# Shaping an antibody against ArsR

An arginine projects from a loop of the bacterial regulatory protein ArsR, meeting acidic side chains on an antibody Fv. All structures and binding outcomes described here are computed, not measured.

Target: MSPRRSSPKPQAKAKIFAALGDETRLSLLVRLSDGQRQSIAQLTEGSKLTRQAVTKHLRILERVRIVHSTRAGRESLFEFNPKPLDELKRYLDLVSERWDQTLSRLKSFVEINEE

Starting design: VH: QVQLVQSGAEVKKPGSSVKVSCKASGGSILFMTLHWVRQAPGQGLEYLGYIIAITDETNYNEKFKGRVTITADKSTSTAYMELSSLRSEDTAVYYCARGDGSKRTGGFAYWGQGTMVTVSS VL: DVVMTQSPLSLPVTLGQPASISCRSSQSLQLSEEDTLLYWFQQRPGQSPRRLIYKASNRDSGVPDRFSGSGSGTDFTLKISRVEAEDVGVYYCMQSLRYPPTFGQGTKLEIK

Predicted starting complex, target first:
């Protein structure tokens, strides 16, 4: 019997990482993380991208739920959703603890052998 | 919580450059948009531009394009604004500012204390 | 650029009396019916600007309730119901709908 979905699988986290692995999407996220809802027109005006490119990037972020869109008249307003990143941060903390142990062993090895 | 602390006052000659720093105390600038605004003595506020520190993306007010350069040092949590080819009308207090982040208010919620730059012969 | 026009530019007021500052934009500041990208700042003598009102009508935390913002479209007002001595300073409106953000000329509030 397959387990019920109660926590993200590694493949789901990989999709979040892939969505964040682009400088344009990182810049859009930072602008939206100020908490201000913004239209595609506003996000385009503050960047060197075309409206079409901004739309594509926002849909990628929306697909992994890092941004949320709300319809307001004829405009779609985008805002930051921190929840997927909070989950990713917990995952990174676990990985970092393992890396700290690995780096600590590597540091001890290097310091012993430098003489 | 996070405070923006700016470098001290400067006196400059025309034709030179000035570089003003803005340090985020108590936090990181990595996920911030940092804005720069100036105010000539007895005058209003004038927007210069911004930087997104994590990507170094900048956008400058067209009025200052070619003379203003905004940079960030992520390791020291410090943004810099450099204005070149200084003129007497560039005498002003220079401010950095940022949004509220988690409260979804937008705008310039927090301001540095300001840096007076005097351009005189 | 969006032009922001404040009136009056100088506002002498008697302590305890109301004050009203007008701000007009050269184009609508409505992102939506709910999002009006107009902000008010106070600058006390010798200090950095302090945000009072965000999105036309929302007071920042720590701002006294005697301050209120109103308006939509192109016409906006900041009101102080009872002016106090600490309210002396210059008040600016700002728009953030169109890049670059632009400010009004400022309204200097003084006690008579």
């Amino acid at each position: 019997m397959s387990p019920r979905r109660s926590s993200p699988k590694p493949q789901a986290k990989a999709k979040i990482f892939a969505a964040l692995g682009d400088e344009t999407r990182l810049s859009l996220l930072v602008r939206l993380s100020d908490g201000q809802r913004q239209s595609i027109a506003q996000l385009t005006e503050g960047s060197k991208l075309t409206r079409q490119a901004v739309t594509k990037h926002l849909r990628i972020l929306e697909r992994v739920r890092i941004v949320h869109s709300t319809r307001a008249g004829r405009e779609s307003l985008f805002e930051f959703n921190p929840k997927p990143l909070d989950e990713l941060k917990r995952y990174l903390d676990l990985v970092s603890e393992r890396w700290d142990q690995t780096l600590s062993r590597l540091k001890s090895f290097v310091e012993i052998n430098e003489e | 919580q996070v405070q923006l602390v700016q470098s001290g006052a400067e006196v400059k000659k025309p034709g030179s450059s000035v570089k003003v720093s803005c340090k985020a105390s108590g936090g990181s600038i990595l996920f911030m948009t940092l804005h720069w605004v100036r105010q000539a003595p007895g005058q209003g506020l004038e927007y210069l531009g911004y930087i997104i520190a994590i990507t170094d993306e900048t956008n400058y007010n067209e009025k200052f394009k070619g003379r203003v350069t905004i940079t960030a040092d992520k390791s020291t949590s410090t943004a810099y604004m450099e204005l070149s080819s200084l003129r007497s009308e560039d005498t002003a207090v220079y401010y950095c500012a940022r949004g509220d982040g988690s409260k979804r208010t937008g705008g310039f919620a927090y301001w540095g204390q300001g840096t007076m730059v005097t351009v005189s012969s | 650029d969006v032009v922001m026009t404040q009136s009056p530019l100088s506002l002498p007021v008697t302590l305890g009396q109301p004050a009203s500052i007008s701000c007009r934009s050269s184009q609508s500041l409505q992102l939506s019916e709910e999002d009006t990208l107009l902000y008010w700042f106070q600058q006390r003598p010798g200090q950095s600007p302090r945000r009072l009102i965000y999105k036309a009508s929302n007071r920042d935390s720590g701002v006294p309730d005697r301050f209120s913002g109103s308006g939509s479209g192109t016409d906006f007002t900041l009101k102080i119901s009872r002016v106090e001595a600490e309210d002396v300073g210059v008040y600016y409106c700002m728009q953030s709908l169109r890049y670059p953000p632009t400010f009004g000329q400022g309204t200097k509030l003084e006690i008579k």

H: and L: mark the antibody's heavy and light chains, each numbered sequentially. Target residues, such as that arginine, R37, have no prefix. Each candidate modifies the incumbent, the best design so far.

## The heavy-chain loops and their light-chain neighbours

What happens with E to D at position H:57 and G to P at H:101? The CDR-H2 glutamate hydrogen-bonds to S27, while the CDR-H3 glycine grazes S33, D34 and G35.

Prediction: The candidate ranks higher and becomes the incumbent. H:D57 keeps the bond and nestles against S27, and H:I54 meets L26, although H:R104 loses its salt bridge to E79. The shorter acid may fit better, or proline may stiffen CDR-H3.

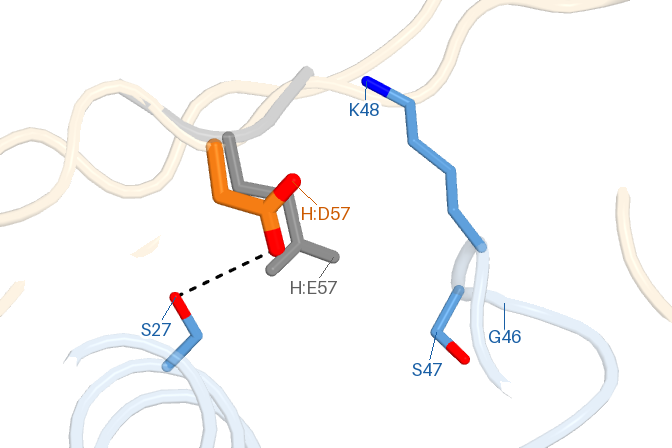
E to D at H:57, with the old side chain gray, the new one orange, and target residues S27, G46, S47 and K48 blue. Here and below, any dashes link polar atoms that lie close in one sampled model; the description keeps to bonds found in a majority of the models.

What about T to V at H:33 with D to Q at H:57? The threonine hydrogen-bonds to D34, the aspartate to S27.

Prediction: The ranking hardly moves, and the incumbent stays. Valine rests against V30 and R31. Glutamine bonds to S27 and the G46 backbone, but H:N59 loses its own bond there, so gains and losses may cancel.

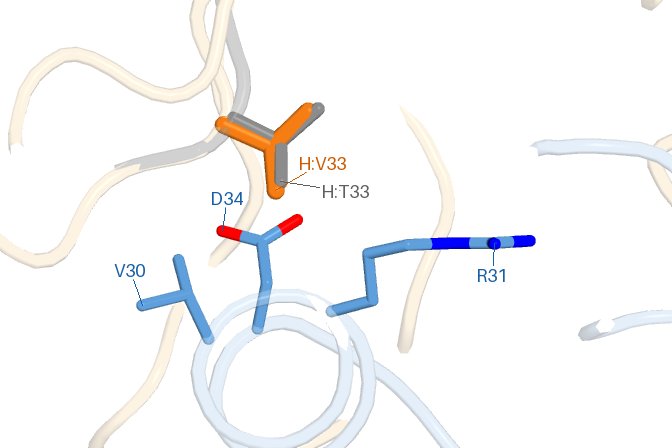
T to V at H:33, beside target V30, R31 and D34.

How do R to G at H:104 and Q to V at L:30 fare? The arginine lies against G35 and F80; the glutamine has no lasting target contact.

Prediction: Predicted affinity decreases. Glycine only skims the D34–Q36 loop and valine stays unengaged, making the lost arginine packing the likelier cause.

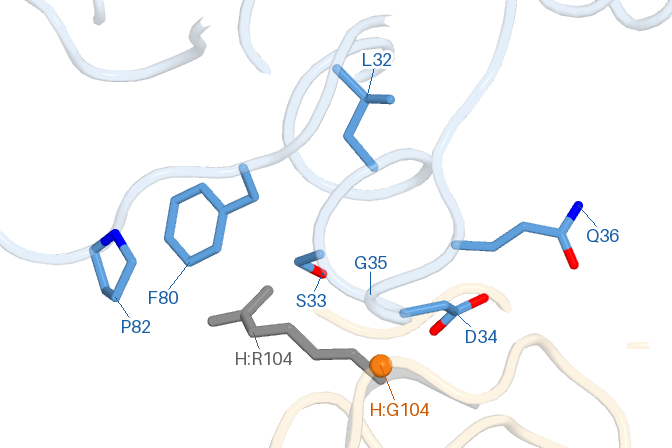
R to G at H:104, near target G35, F80 and P82.

What follows from L to K at L:31, D to N at L:35 and R to S at L:98? The leucine contacts Q42 and L77, while the aspartate and arginine form salt bridges with R37 and E45, respectively.

Prediction: This candidate ranks far lower. Lysine reaches E75, asparagine bonds to Q42 and touches L77, and serine bonds to E45. These contacts probably cannot replace the lost charge pairing.

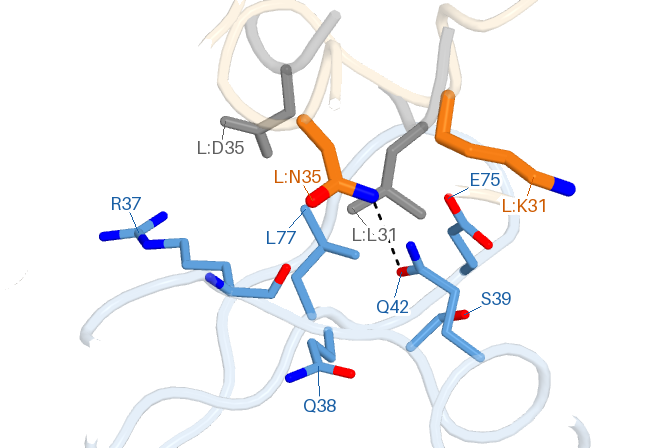
L to K at L:31 and D to N at L:35, among target R37, Q42, E75 and L77.

## CDR-H3 and the loop around target D34

What if T to V at H:33 accompanies R to G at H:104? The threonine bonds to D34, and the arginine leans on G35 and F80.

Prediction: Predicted affinity is about level, so neither is kept. Glycine again loses F80, while valine meets V30 and R31. That nonpolar contact may offset the loss.

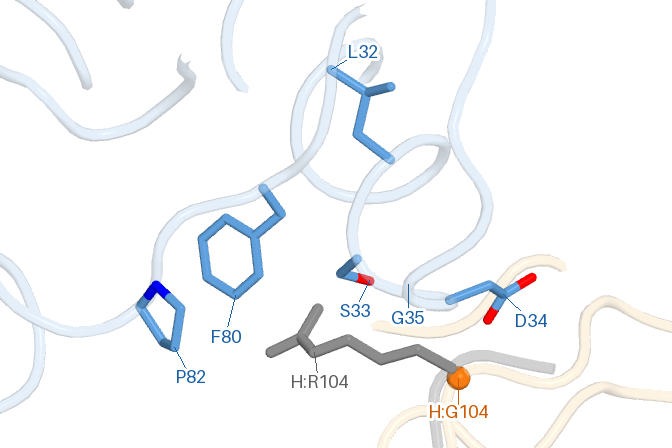
R to G at H:104, alongside target D34, G35 and F80.

How does the interface take F to W at H:31, R to I at H:104 and G to R at H:106? The phenylalanine brushes V30 and S33, the arginine covers G35 and F80, and the glycine skims D34 and Q36.

Prediction: The design ranks lower. Tryptophan reaches L26 as H:I54 leaves it, H:R106 bonds backbone to backbone with D34, and isoleucine retains only G35. Losing F80 may contribute, though no substitution is isolated.

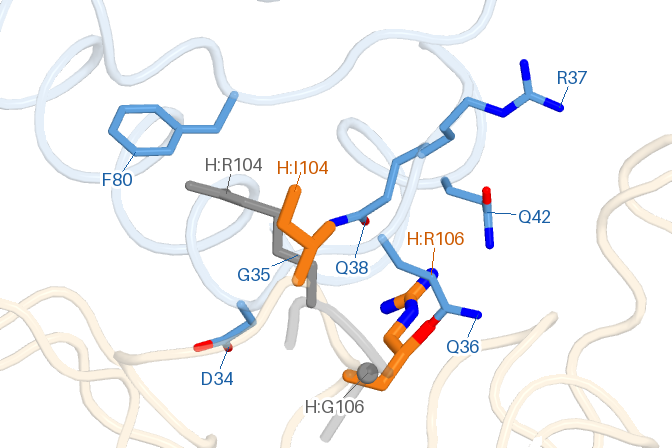
R to I at H:104 and G to R at H:106, near target D34, G35 and F80.

Where does R to G at H:104 lead when paired with E to D at L:34? The arginine contacts G35 and F80; the glutamate forms a salt bridge with R37.

Prediction: Modelled affinity decreases. Both replacements make only glancing contact. Aspartate keeps the charge but appears too short to hold R37 from here.

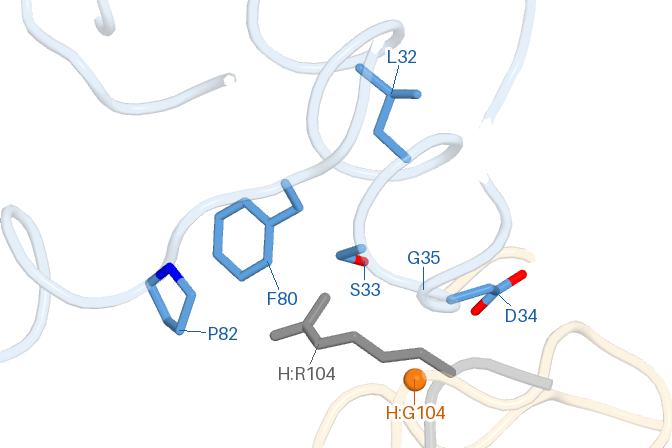
R to G at H:104, facing target G35, F80 and P82.

What comes of T to L at H:33, G to P at H:107 and L to K at L:97? The threonine bonds to D34, the glycine has no steady partner, and the leucine grazes Q42 and E45.

Prediction: Predicted affinity increases, and all three carry forward. H:L33 brushes V30, H:P107 skims D34 and Q36, and the L:K97 backbone bonds to Q42. Nearby, L:K55 gains a bond to the G35 backbone. The new side chains touch little, so the benefit may lie in loop shape.

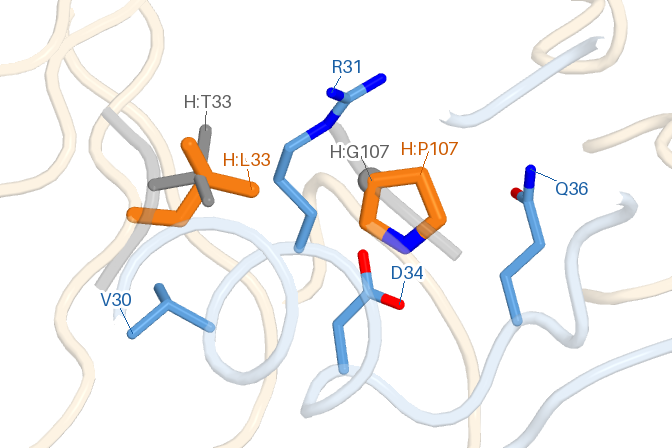
T to L at H:33 and G to P at H:107, with target V30, R31, D34 and Q36.

## The light chain around target Q36 and Q42

What do S to E at H:102 and L to Y at L:37 bring? The serine makes no regular contact, and the CDR-L1 leucine sits against Q36.

Prediction: The pair ranks higher and joins the incumbent. Tyrosine spans Q36 and Q42, hydrogen-bonding to Q42 and the R37 backbone. A ring tipped with a hydroxyl plausibly suits this polar patch. H:E102 stays unengaged, though an indirect contribution is possible.

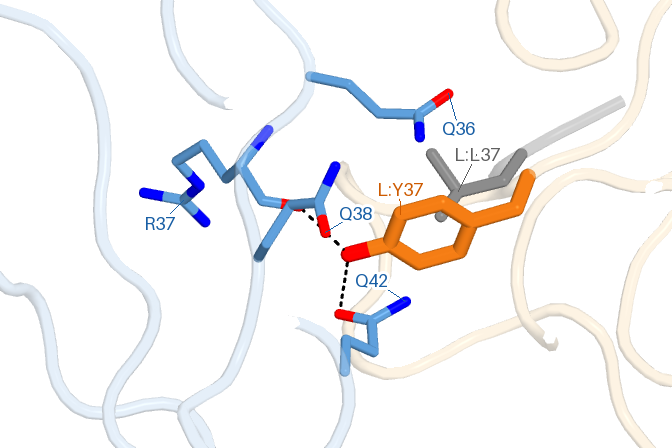
L to Y at L:37, among target Q36, R37, Q38 and Q42.

What happens with Y to L at L:37 and K to L at L:97? The tyrosine engages Q36, R37 and Q42, and the lysine's backbone bonds to Q42.

Prediction: Expected affinity decreases. Leucine at L:97 preserves the backbone bond, whereas leucine at L:37 keeps only Q36. This points to tyrosine's removal as the likelier cost.

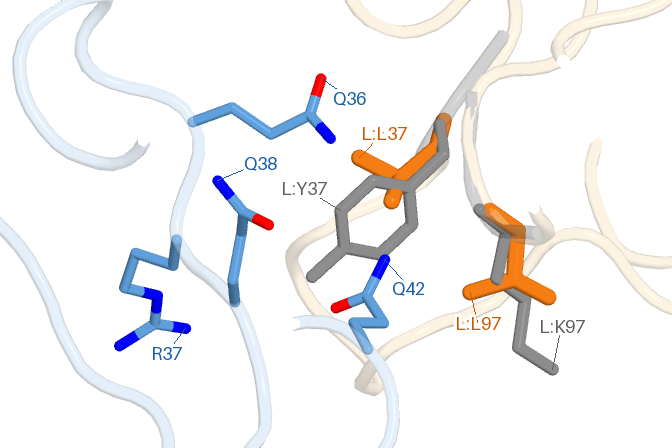
Y to L at L:37 and K to L at L:97, near target Q36, R37 and Q42.

## The flanks and centre of the interface

How do L to F at H:33, I to M at H:54 and T to Q at H:58 compare? The leucine lightly contacts V30 and R31, the isoleucine grazes V30, and the threonine has no stable partner.

Prediction: The ranking is essentially unchanged, and the incumbent remains. Phenylalanine settles against V30 and R31, methionine loses contact, and glutamine brushes K48. The contacts do not explain why the added packing brings no gain.

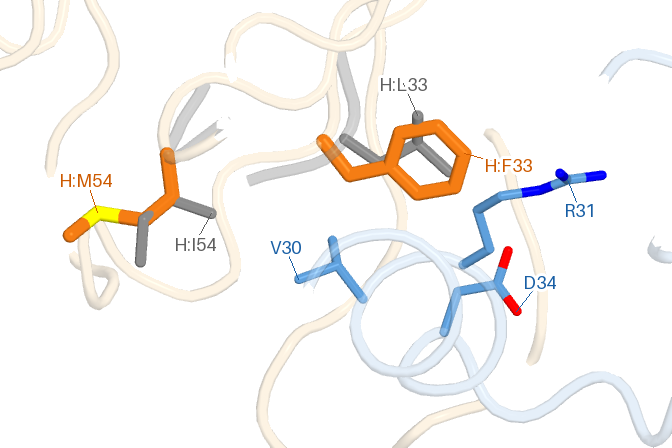
L to F at H:33 and I to M at H:54, with target V30, R31 and D34.

What about L to T at L:31 and S to A at L:96? The leucine rests on L77, and the serine hydrogen-bonds to Q36.

Prediction: Computed affinity holds roughly steady; neither is adopted. Threonine still meets L77, while alanine gives up the bond, suggesting that both positions allow some variation.

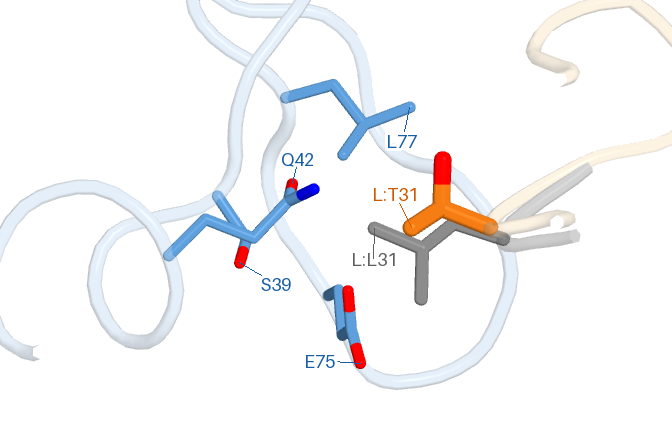
L to T at L:31, beside target S39, Q42, E75 and L77.

What results from G to D at H:106 and R to Y at L:98? The glycine bonds backbone to backbone with D34, and the arginine forms a salt bridge with E45.

Prediction: The candidate ranks lower. Aspartate keeps the backbone bond and also engages Q36, but tyrosine scarcely reaches E45, and L:K55 releases G35. The lost charge pair is a plausible cause, as is placing an acid near D34.

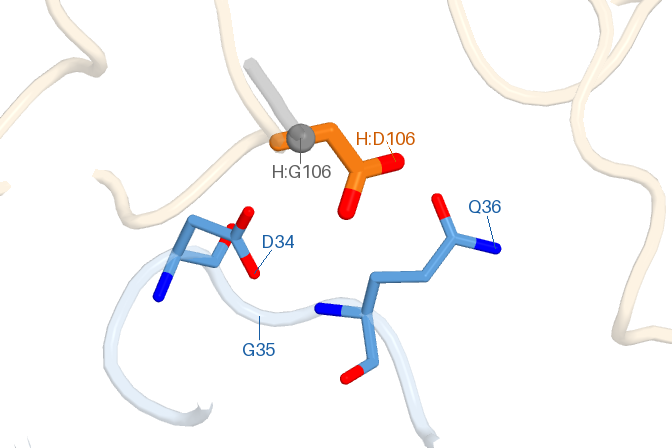
G to D at H:106, against target D34, G35 and Q36.

How do R to I at H:104 and Y to T at L:37 play out? The arginine lies across G35, F80 and P82; the tyrosine engages Q36, R37 and Q42.

Prediction: Predicted affinity decreases sharply. Isoleucine contacts S33 and F80, while threonine merely grazes Q36. Although H:H35 gains a bond to D34, H:T105 and H:G106 lose their backbone bonds there, and L:E34 loses its salt bridge to R37. Shortening both side chains may unsettle the hold on this whole loop.

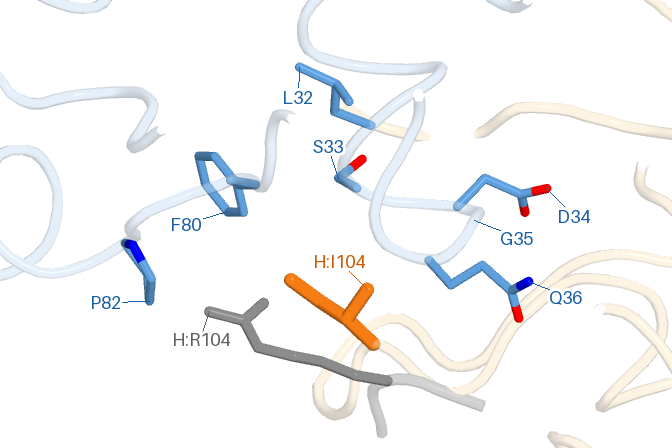
R to I at H:104, near target S33, G35, F80 and P82.

## What ArsR wants from a binder

The best design combines H:L33, H:D57, H:P101, H:E102, H:P107, L:Y37 and L:K97. It ranks far higher than the start, and its interface is confidently predicted.

Final design: VH: QVQLVQSGAEVKKPGSSVKVSCKASGGSILFMLLHWVRQAPGQGLEYLGYIIAITDDTNYNEKFKGRVTITADKSTSTAYMELSSLRSEDTAVYYCARGDPEKRTGPFAYWGQGTMVTVSS VL: DVVMTQSPLSLPVTLGQPASISCRSSQSLQLSEEDTYLYWFQQRPGQSPRRLIYKASNRDSGVPDRFSGSGSGTDFTLKISRVEAEDVGVYYCMQSKRYPPTFGQGTKLEIK

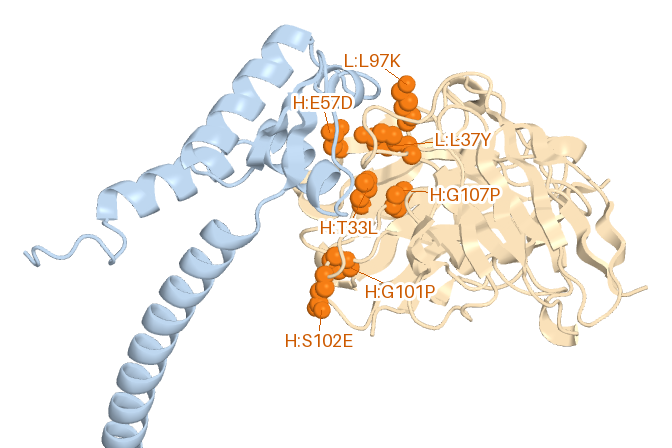
The final complex, with the target pale blue, the binder pale orange and side chains that differ from the start as orange spheres.

The predictions favor a binder that surrounds the D34–R37 loop: tyrosine at L:37 for Q36 and Q42, a long arginine at H:104 across G35, F80 and P82, and backbone bonds from H:105 and H:106 to D34. They also favor complementary charges, with L:E34 and L:D35 facing R37 and L:R98 facing E45.

Along the target helix, hydrophobic H:F31 and H:I52 cover V30, while short polar H:T55 and H:D57 bond to S27. Prolines at H:101 and H:107 may help shape CDR-H3, and H:33 appears to accept several side chains.

Because substitutions came in groups, individual roles remain inferences. With that caution, the predictions argue against removing the light chain's salt bridges, shortening L:E34, or putting smaller side chains at L:37 and H:104.